Varying a minibinder against a bacterial polyketide cyclase/dehydrase

An arginine, following a proline and a glycine in a loop, marked one side of the binding site on this target, a bacterial polyketide cyclase/dehydrase. The binder was a 75-residue minibinder. All structures and outcomes were computed rather than measured, with each effect judged by comparing predicted interfaces.

Target sequence: MATVAVETIVDLPAARVWEAIADVGAVHERLLPGRVVAAEIDGGFRTLTMPNGARIRELLIAIDHELRRFAYAVVEGQGLPLTYHQAAFQVFEVEDQARIVWTTDLLPDALAGAVRARVERGIVEMKAVLEAA

Starting binder: SPPLSPEAERYLAELRAQMERKGVPEDQIDEVIEALRRSPGNLEAIYKAVSLFVQAARKYGLSSKPFYAAFFAIN

A model of the two together, with the target as the first chain:
């Protein structure tokens, strides 16, 4: 199993960044408007709709407001031949700023590079959206 | 660098047309389009494109759909 970890500093208070991440039904508006055009919550699942109409289904594992940690797993539609996927966001306070750590555990190990490239772009997009807000 | 796909070029034209209709200054439009064209494999250009577009969208009342359609087609 491979683990990919990426992080960034966001020039906003950690509470504000965590509020945006924890608002899981609003990911398409608050975090990833370029990658997601709609988000629907049903039970413990979130379904994301991409600009091309493709859908991604995610199991919402845990939202911990004390740890400022959100854990999830893509279970369908991720567009890579992954056989295992689990990810988490965690937000840490750094002075008046926030540090976002995004971790992904995956199989097969050979896809780690593709996953890293995807999440590296994604965390930069999130930073830009949050800081432009 | 390689030319963009016809799909990507179509979305860029739609984005430019929206920004023009909403009265965005031409130099700001050009900056957004240029940053998008440079964005493949370029994290700094991605940040610039997203940051510039979000700021313009708030000021001029832009829909984000044409921008992100272009972004996805290019990246």
């Amino acid at each position: 199993m491979a683990t990919v970890a990426v992080e960034t500093i966001v020039d906003l208070p950690a509470a504000r960044v965590w509020e945006a991440i924890a608002d899981v039904g609003a990911v398409h508006e608050r975090l990833l408007p370029g990658r997601v055009v709609a988000a629907e919550i049903d039970g413990g699942f979130r379904t994301l709709t991409m600009p091309n109409g493709a859908r991604i289904r995610e199991l919402l594992i845990a939202i911990d407001h004390e740890l400022r940690r959100f854990a999830y797993a893509v279970v369908e539609g991720q567009g890579l031949p992954l056989t295992y996927h689990q990810a988490a966001f965690q937000v840490f306070e750094v002075e008046d700023q926030a540090r976002i750590v995004w971790t992904t555990d995956l199989l097969p190990d050979a896809l780690a590079g593709a996953v890293r490239a995807r999440v590296e772009r994604g965390i930069v997009e999130m930073k830009a959206v949050l800081e432009a807000a | 660098s390689p030319p963009l796909s016809p799909e990507a070029e179509r979305y860029l034209a739609e984005l430019r047309a929206q920004m023009e209709r909403k009265g965005v200054p031409e130099d700001q439009i050009d900056e957004v389009i240029e940053a998008l064209r440079r964005s493949p494999g370029n994290l700094e250009a991605i940040y610039k494109a997203v940051s510039l577009f979000v700021q313009a969208a708030r000021k001029y009342g832009l829909s984000s759909k044409p921008f992100y359609a272009a972004f996805f087609a290019i990246n």

The binder's third helix lay along the target's last helix. Binder residues L43 and I46 rested on the target's R121 and V124, while Y47 covered V124, K127 and A128 and hydrogen-bonded to E131. Farther along, the binder's V50 met A128, V54 met A132, and R58 reached A132 and A133. From the binder's fourth helix, Y68 touched the target's P33 and G34, beside the loop arginine R35, while F71 touched E125 and F72 touched P51. This was the first working design, meaning the best so far, on which each trial was built and against which it was compared.

Trial 1 combined L43→F and A45→G, and predicted binding was reduced. L43 had leaned on the target's R121 and V124, whereas A45 had no consistent contact. The variant could not be placed reliably. A bulky ring may have fitted poorly, or glycine may have loosened the helix.

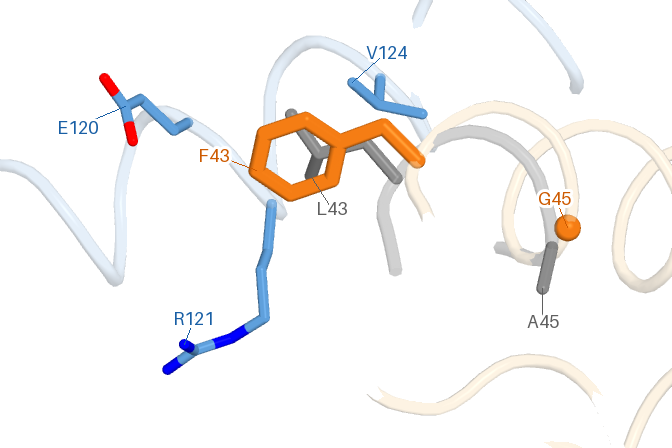
L43→F and A45→G near target E120, R121 and V124, with old side chains gray, new ones orange and target residues blue. Here and below, any dashes link polar atoms that lie close in one sampled model; only those that persist from model to model count as bonds in the text.

Trial 2 paired I46→D with Y68→I, and the computed verdict was a loss, with no dependable pose. One mutation put a charge where I46 had met the target's R121 and V124; the other removed the ring lying on its P33 and G34. Either could have been responsible.

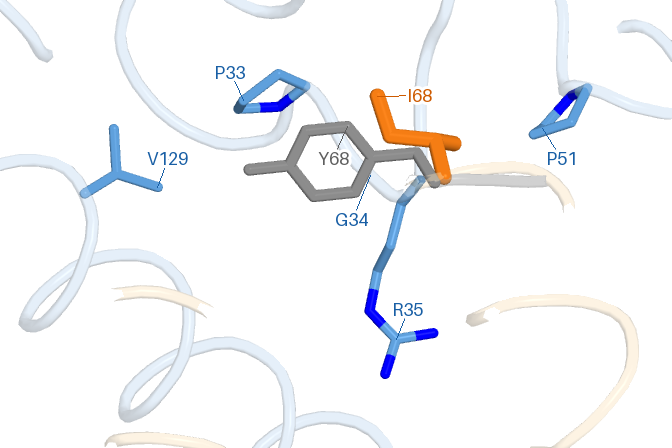
Y68→I, laid onto the earlier pose, near target P33, G34 and R35.

After Y47→H and F72→R in trial 3, predicted affinity was lower. Y47 had supplied packing and a hydrogen bond to the target's E131, and F72 had covered its P51. With two large aromatic side chains replaced and no trustworthy pose, the cause stayed unresolved.

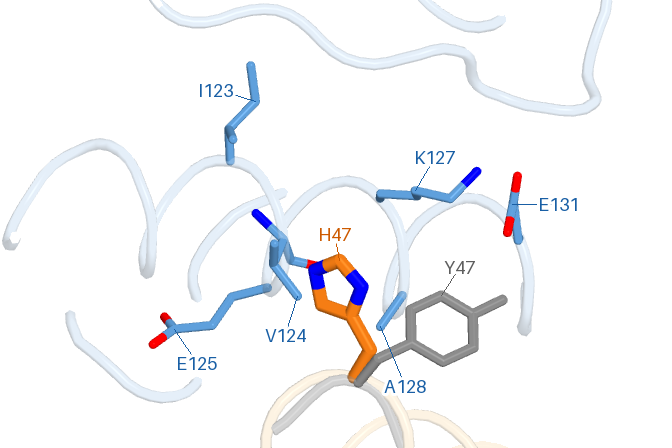
Y47→H, laid onto the earlier pose, near target V124, K127, A128 and E131.

In trial 4, F71→L was predicted to be detrimental to binding. The phenylalanine on the fourth helix had rested against the target's E125. Leucine offers less flat surface, which may have mattered in this setting, but its placement was too uncertain to tell.

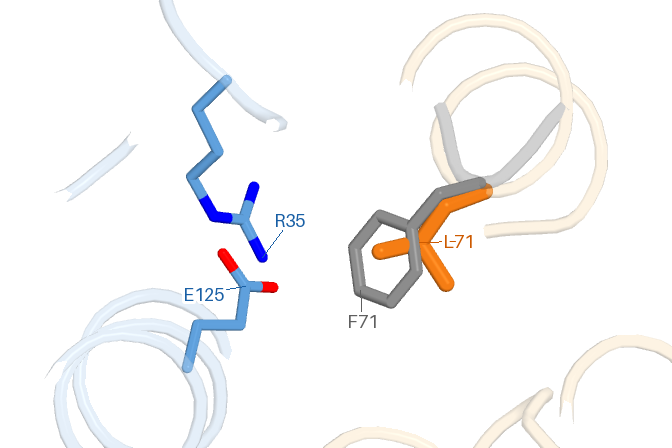
F71→L, laid onto the earlier pose, near target R35 and E125.

Trial 5, L43→K, was modelled as affinity-reducing and gave no reliable pose. Leucine had offered a nonpolar surface to the target's V124 and R121. Lysine plausibly suited that patch less well, and brought a positive charge near the arginine.

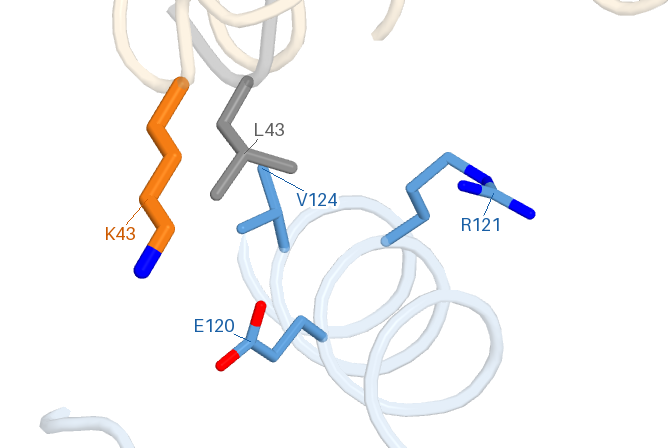
L43→K near target E120, R121 and V124.

Predicted binding after Y68→I alone, in trial 6, was reduced, and the binder's position became uncertain. The target's P33 and G34 had supported the tyrosine. Glycine leaves its backbone exposed, so a flat ring probably covered this loop better than a short, branched side chain could.

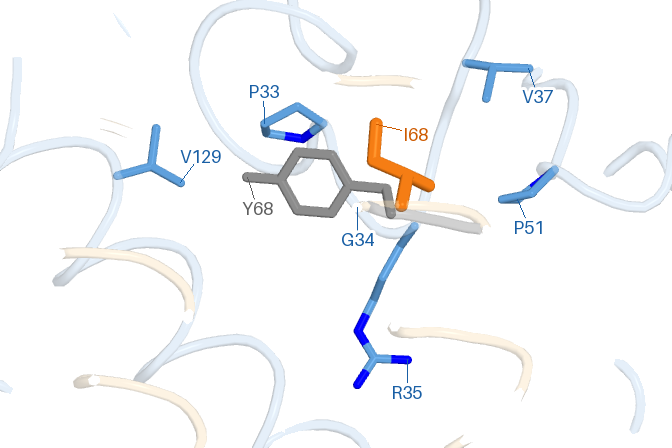
Y68→I, laid onto the earlier pose, near target P33, G34, R35 and P51.

Trial 7 joined V50→L to R58→F, and the prediction was a loss. V50 had sat against the target's A128, while R58 had hydrogen-bonded to the backbone of A132 and touched A133. No convincing pose emerged to distinguish crowding by leucine from the removal of a charged, polar group.

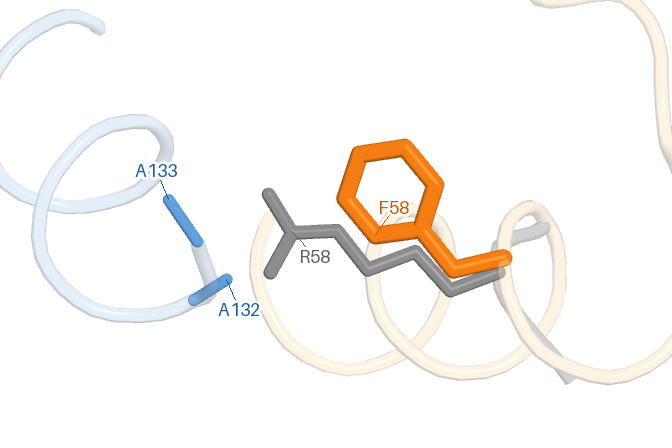
R58→F, laid onto the earlier pose, near target A132 and A133.

After L43→E and S51→A in trial 8, expected affinity was lower and the pose unsettled. The binder's S51 had only grazed the target's A128 and A132. Glutamate might have paired with the target's R121, but it was presumably a poor substitute for leucine against V124.

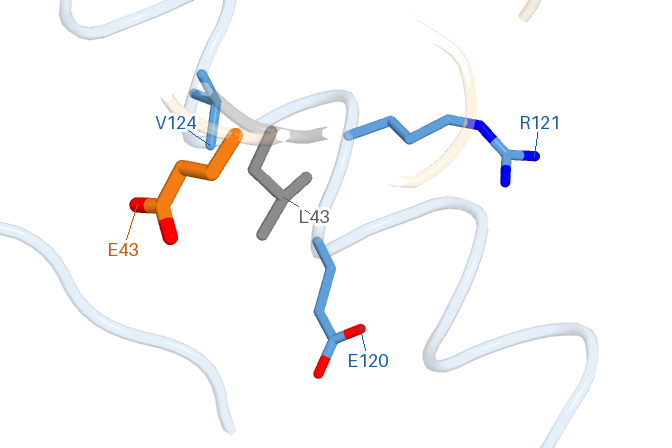
L43→E near target E120, R121 and V124.

In trial 9, S64→A was computed to be beneficial. The serine on the fourth helix had made no lasting contact, whereas alanine settled against the target's G34. A methyl group suits a close approach to glycine, and alanine also favors helices, so both effects may have helped. The mutation entered the working design.

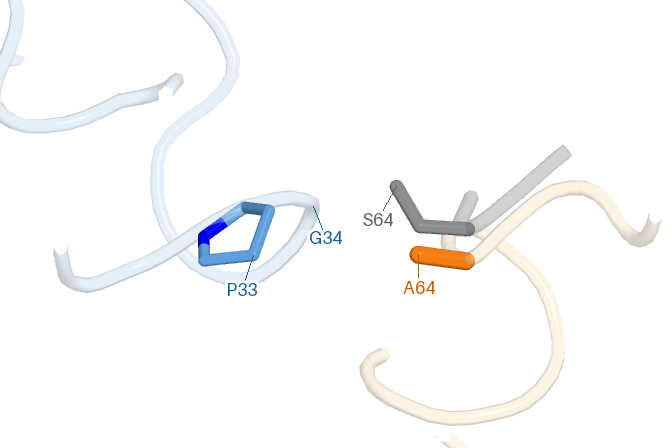
S64→A near target P33 and G34.

Trial 10, R58→W, was predicted to be strongly affinity-reducing, and the complex could not be modelled with confidence. Arginine had reached the target's A132 and A133, where a helix ends and backbone carbonyls are typically exposed. A bulky, uncharged ring probably matched that spot poorly.

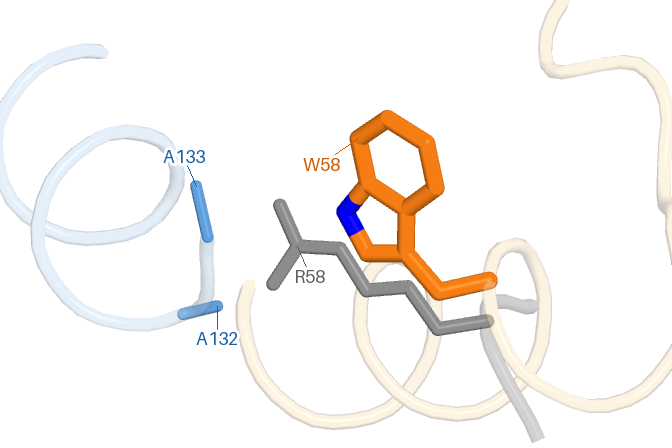
R58→W near target A132 and A133.

Trial 11 made F71→L and F72→D together, and predicted binding was greatly improved. In the working design, F72 had only brushed the target's R35; aspartate formed a salt bridge with it. L71 made just glancing contact with the target's R35 and E125. Elsewhere, the binder's K65 gained contact with P51 and its R58 lost contact with A133. Because F71→L alone had fared worse in the starting design, the charge pair was the likelier cause, though it was not isolated. Both mutations were carried forward.

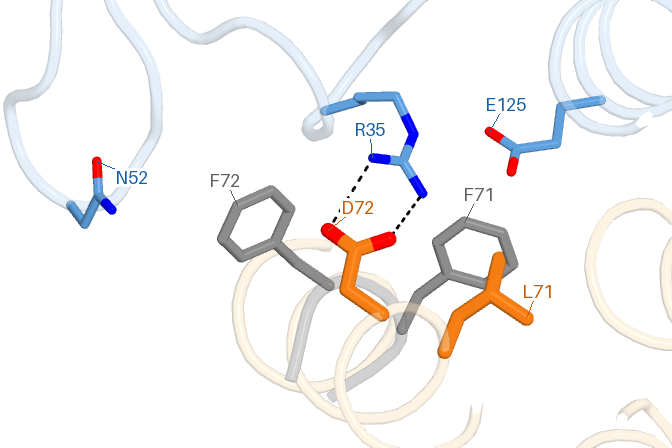
F71→L and F72→D near target R35, N52 and E125.

Trial 12 tested Y47→H alone, and the computed verdict was a large loss. Histidine still lay against the target's V124, K127 and A128, but the hydrogen bond to E131 disappeared. This suggested that the reach of the tyrosine hydroxyl mattered beyond the packing of its ring.

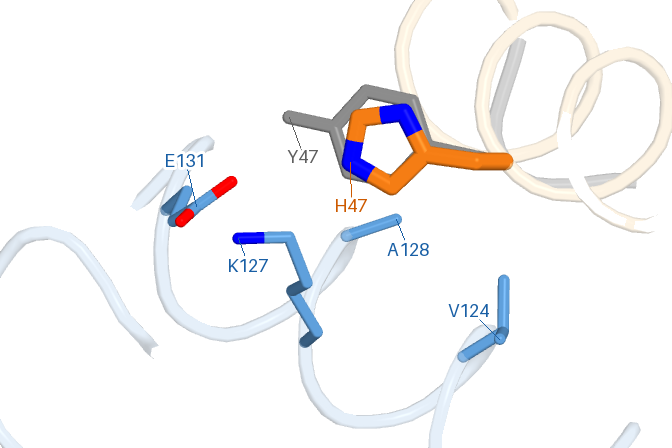
Y47→H near target V124, K127, A128 and E131.

After K65→Y in trial 13, predicted affinity was higher. Both side chains reached from the fourth helix to the target's P51, so the partner did not change. Aromatic rings often stack well on proline, and tyrosine may have made a better contact than flexible lysine. Y65 joined the working design.

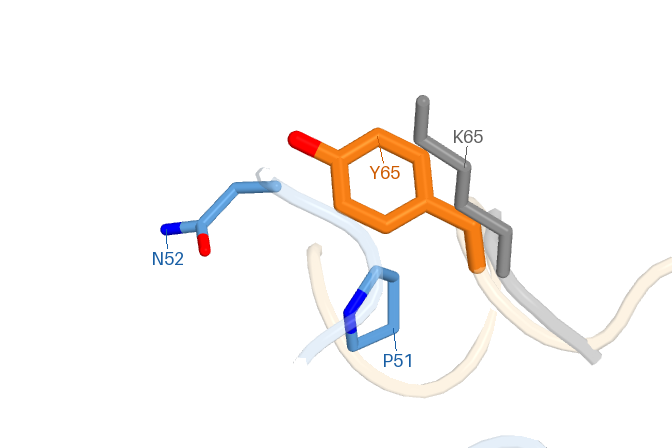
K65→Y near target P51 and N52.

In trial 14, N75→Y at the binder's tail was modelled as detrimental. Asparagine had scarcely reached the target's R121; tyrosine pressed against it, and the binder's D72 gained a salt bridge to it as well. However, the binder's L43 lost its contact with that arginine. The new interactions may have come at the expense of a more useful one.

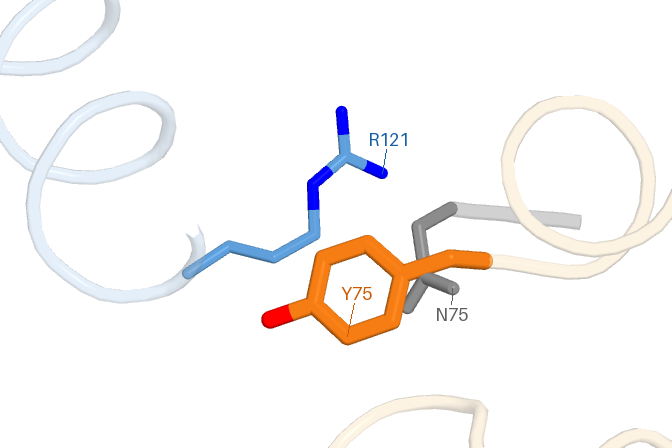
N75→Y near target R121.

Trial 15, R58→K with D72→E, was computed to be affinity-reducing. R58, by now touching the target's A133 again, had hydrogen-bonded to the backbone of A132, whereas lysine only skimmed A133. Glutamate kept the salt bridge to the target's R35. This trial alone could not assign the loss to either mutation.

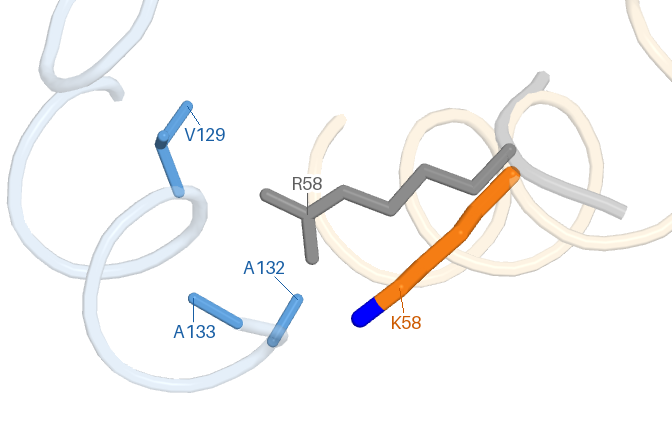
R58→K near target V129, A132 and A133.

Predicted binding after L71→I, in trial 16, was reduced. Both isomers made only faint contact with the target's R35 and E125, but the binder's I46 lost its hold on R121. Isoleucine branches close to the backbone and may have shifted how the binder's helices sat together.

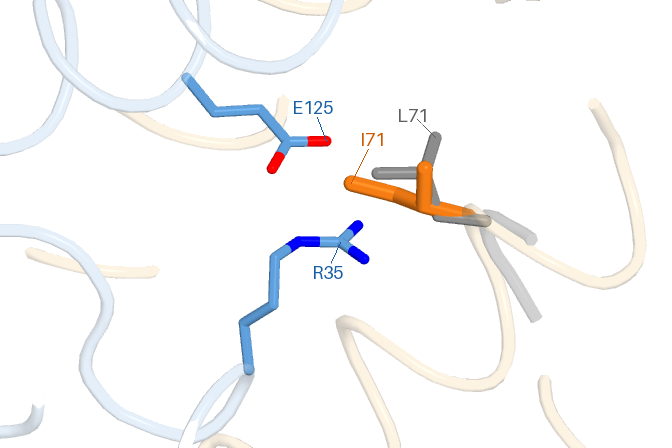
L71→I near target R35 and E125.

Trial 17 introduced R58→L, and the prediction was a large loss, without a reliable pose. A leucine side chain could supply neither the hydrogen bond to the target's A132 nor a positive charge. As with tryptophan, a hydrophobic group seemed ill suited to the end of the target helix.

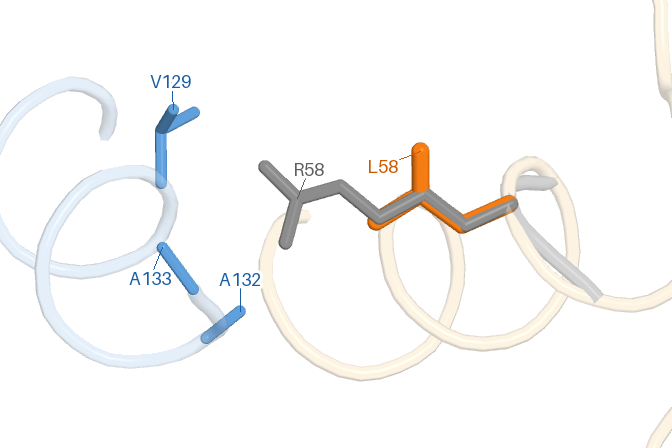
R58→L, laid onto the earlier pose, near target V129, A132 and A133.

After Y47→A in trial 18, expected affinity was far lower. Alanine hardly reached the target's V124 and A128, and the contacts with K127 and E131 were gone. Together with the histidine result, this pointed to a need for the whole tyrosine side chain.

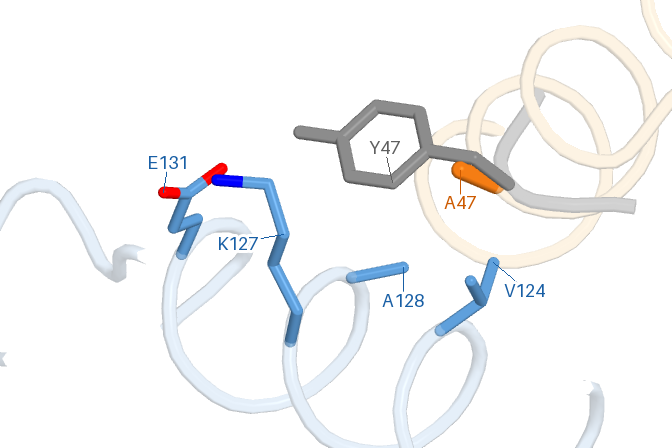
Y47→A near target V124, K127, A128 and E131.

In trial 19, R58→K alone was predicted to be about neutral, and the working design kept arginine. Lysine lost the hydrogen bond to the target's A132 and only brushed A133, so positive charge may have mattered more than that particular bond. The result also implicated D72→E in trial 15, although its retained salt bridge left the loss unexplained.

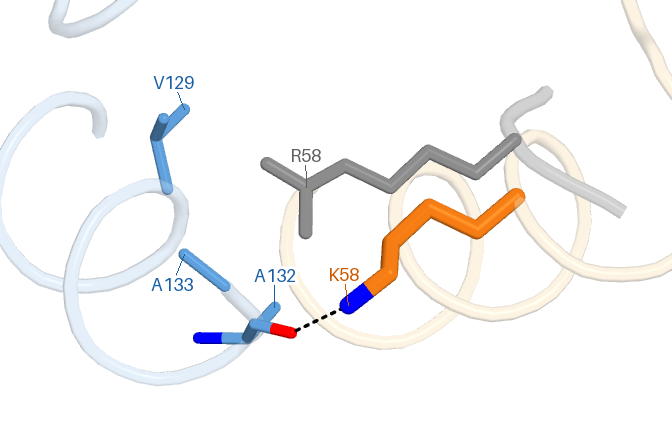
R58→K near target V129, A132 and A133.

The best design overall carried S64→A, K65→Y, F71→L and F72→D. It was predicted to bind far better than the starting design, with a confidently modelled interface.

Final binder: SPPLSPEAERYLAELRAQMERKGVPEDQIDEVIEALRRSPGNLEAIYKAVSLFVQAARKYGLSAYPFYAALDAIN

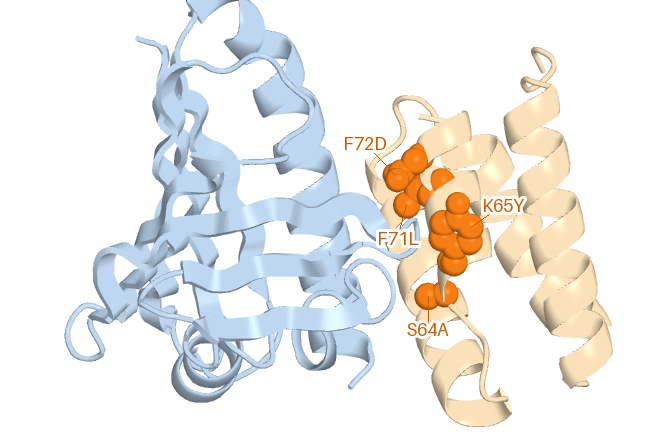
The whole final complex, with the target pale blue, the binder pale orange and side chains that differ from the start as orange spheres.

Along the target's last helix, the predictions favored a tyrosine at binder position 47, covering V124, K127 and A128 and hydrogen-bonding to E131. Around it, the binder's aliphatic L43, I46, V50 and V54 followed the target surface from R121 to A132. At binder position 58, facing the end of that helix, they favored arginine or lysine.

Against the target's loops, they favored a small alanine at binder position 64 on G34, tyrosine at 65 on P51, tyrosine at 68 over G34 and R35, and aspartate at 72 paired with R35. Leucine at binder position 71 was favored only in company with that aspartate.

The binder changes that the predictions argued against were shortening Y47 or Y68, placing a charge at 43, putting a hydrophobic residue at 58, and using isoleucine at 71 or tyrosine at 75. Less directly, they also disfavored lengthening D72 to glutamate, even with its salt bridge intact.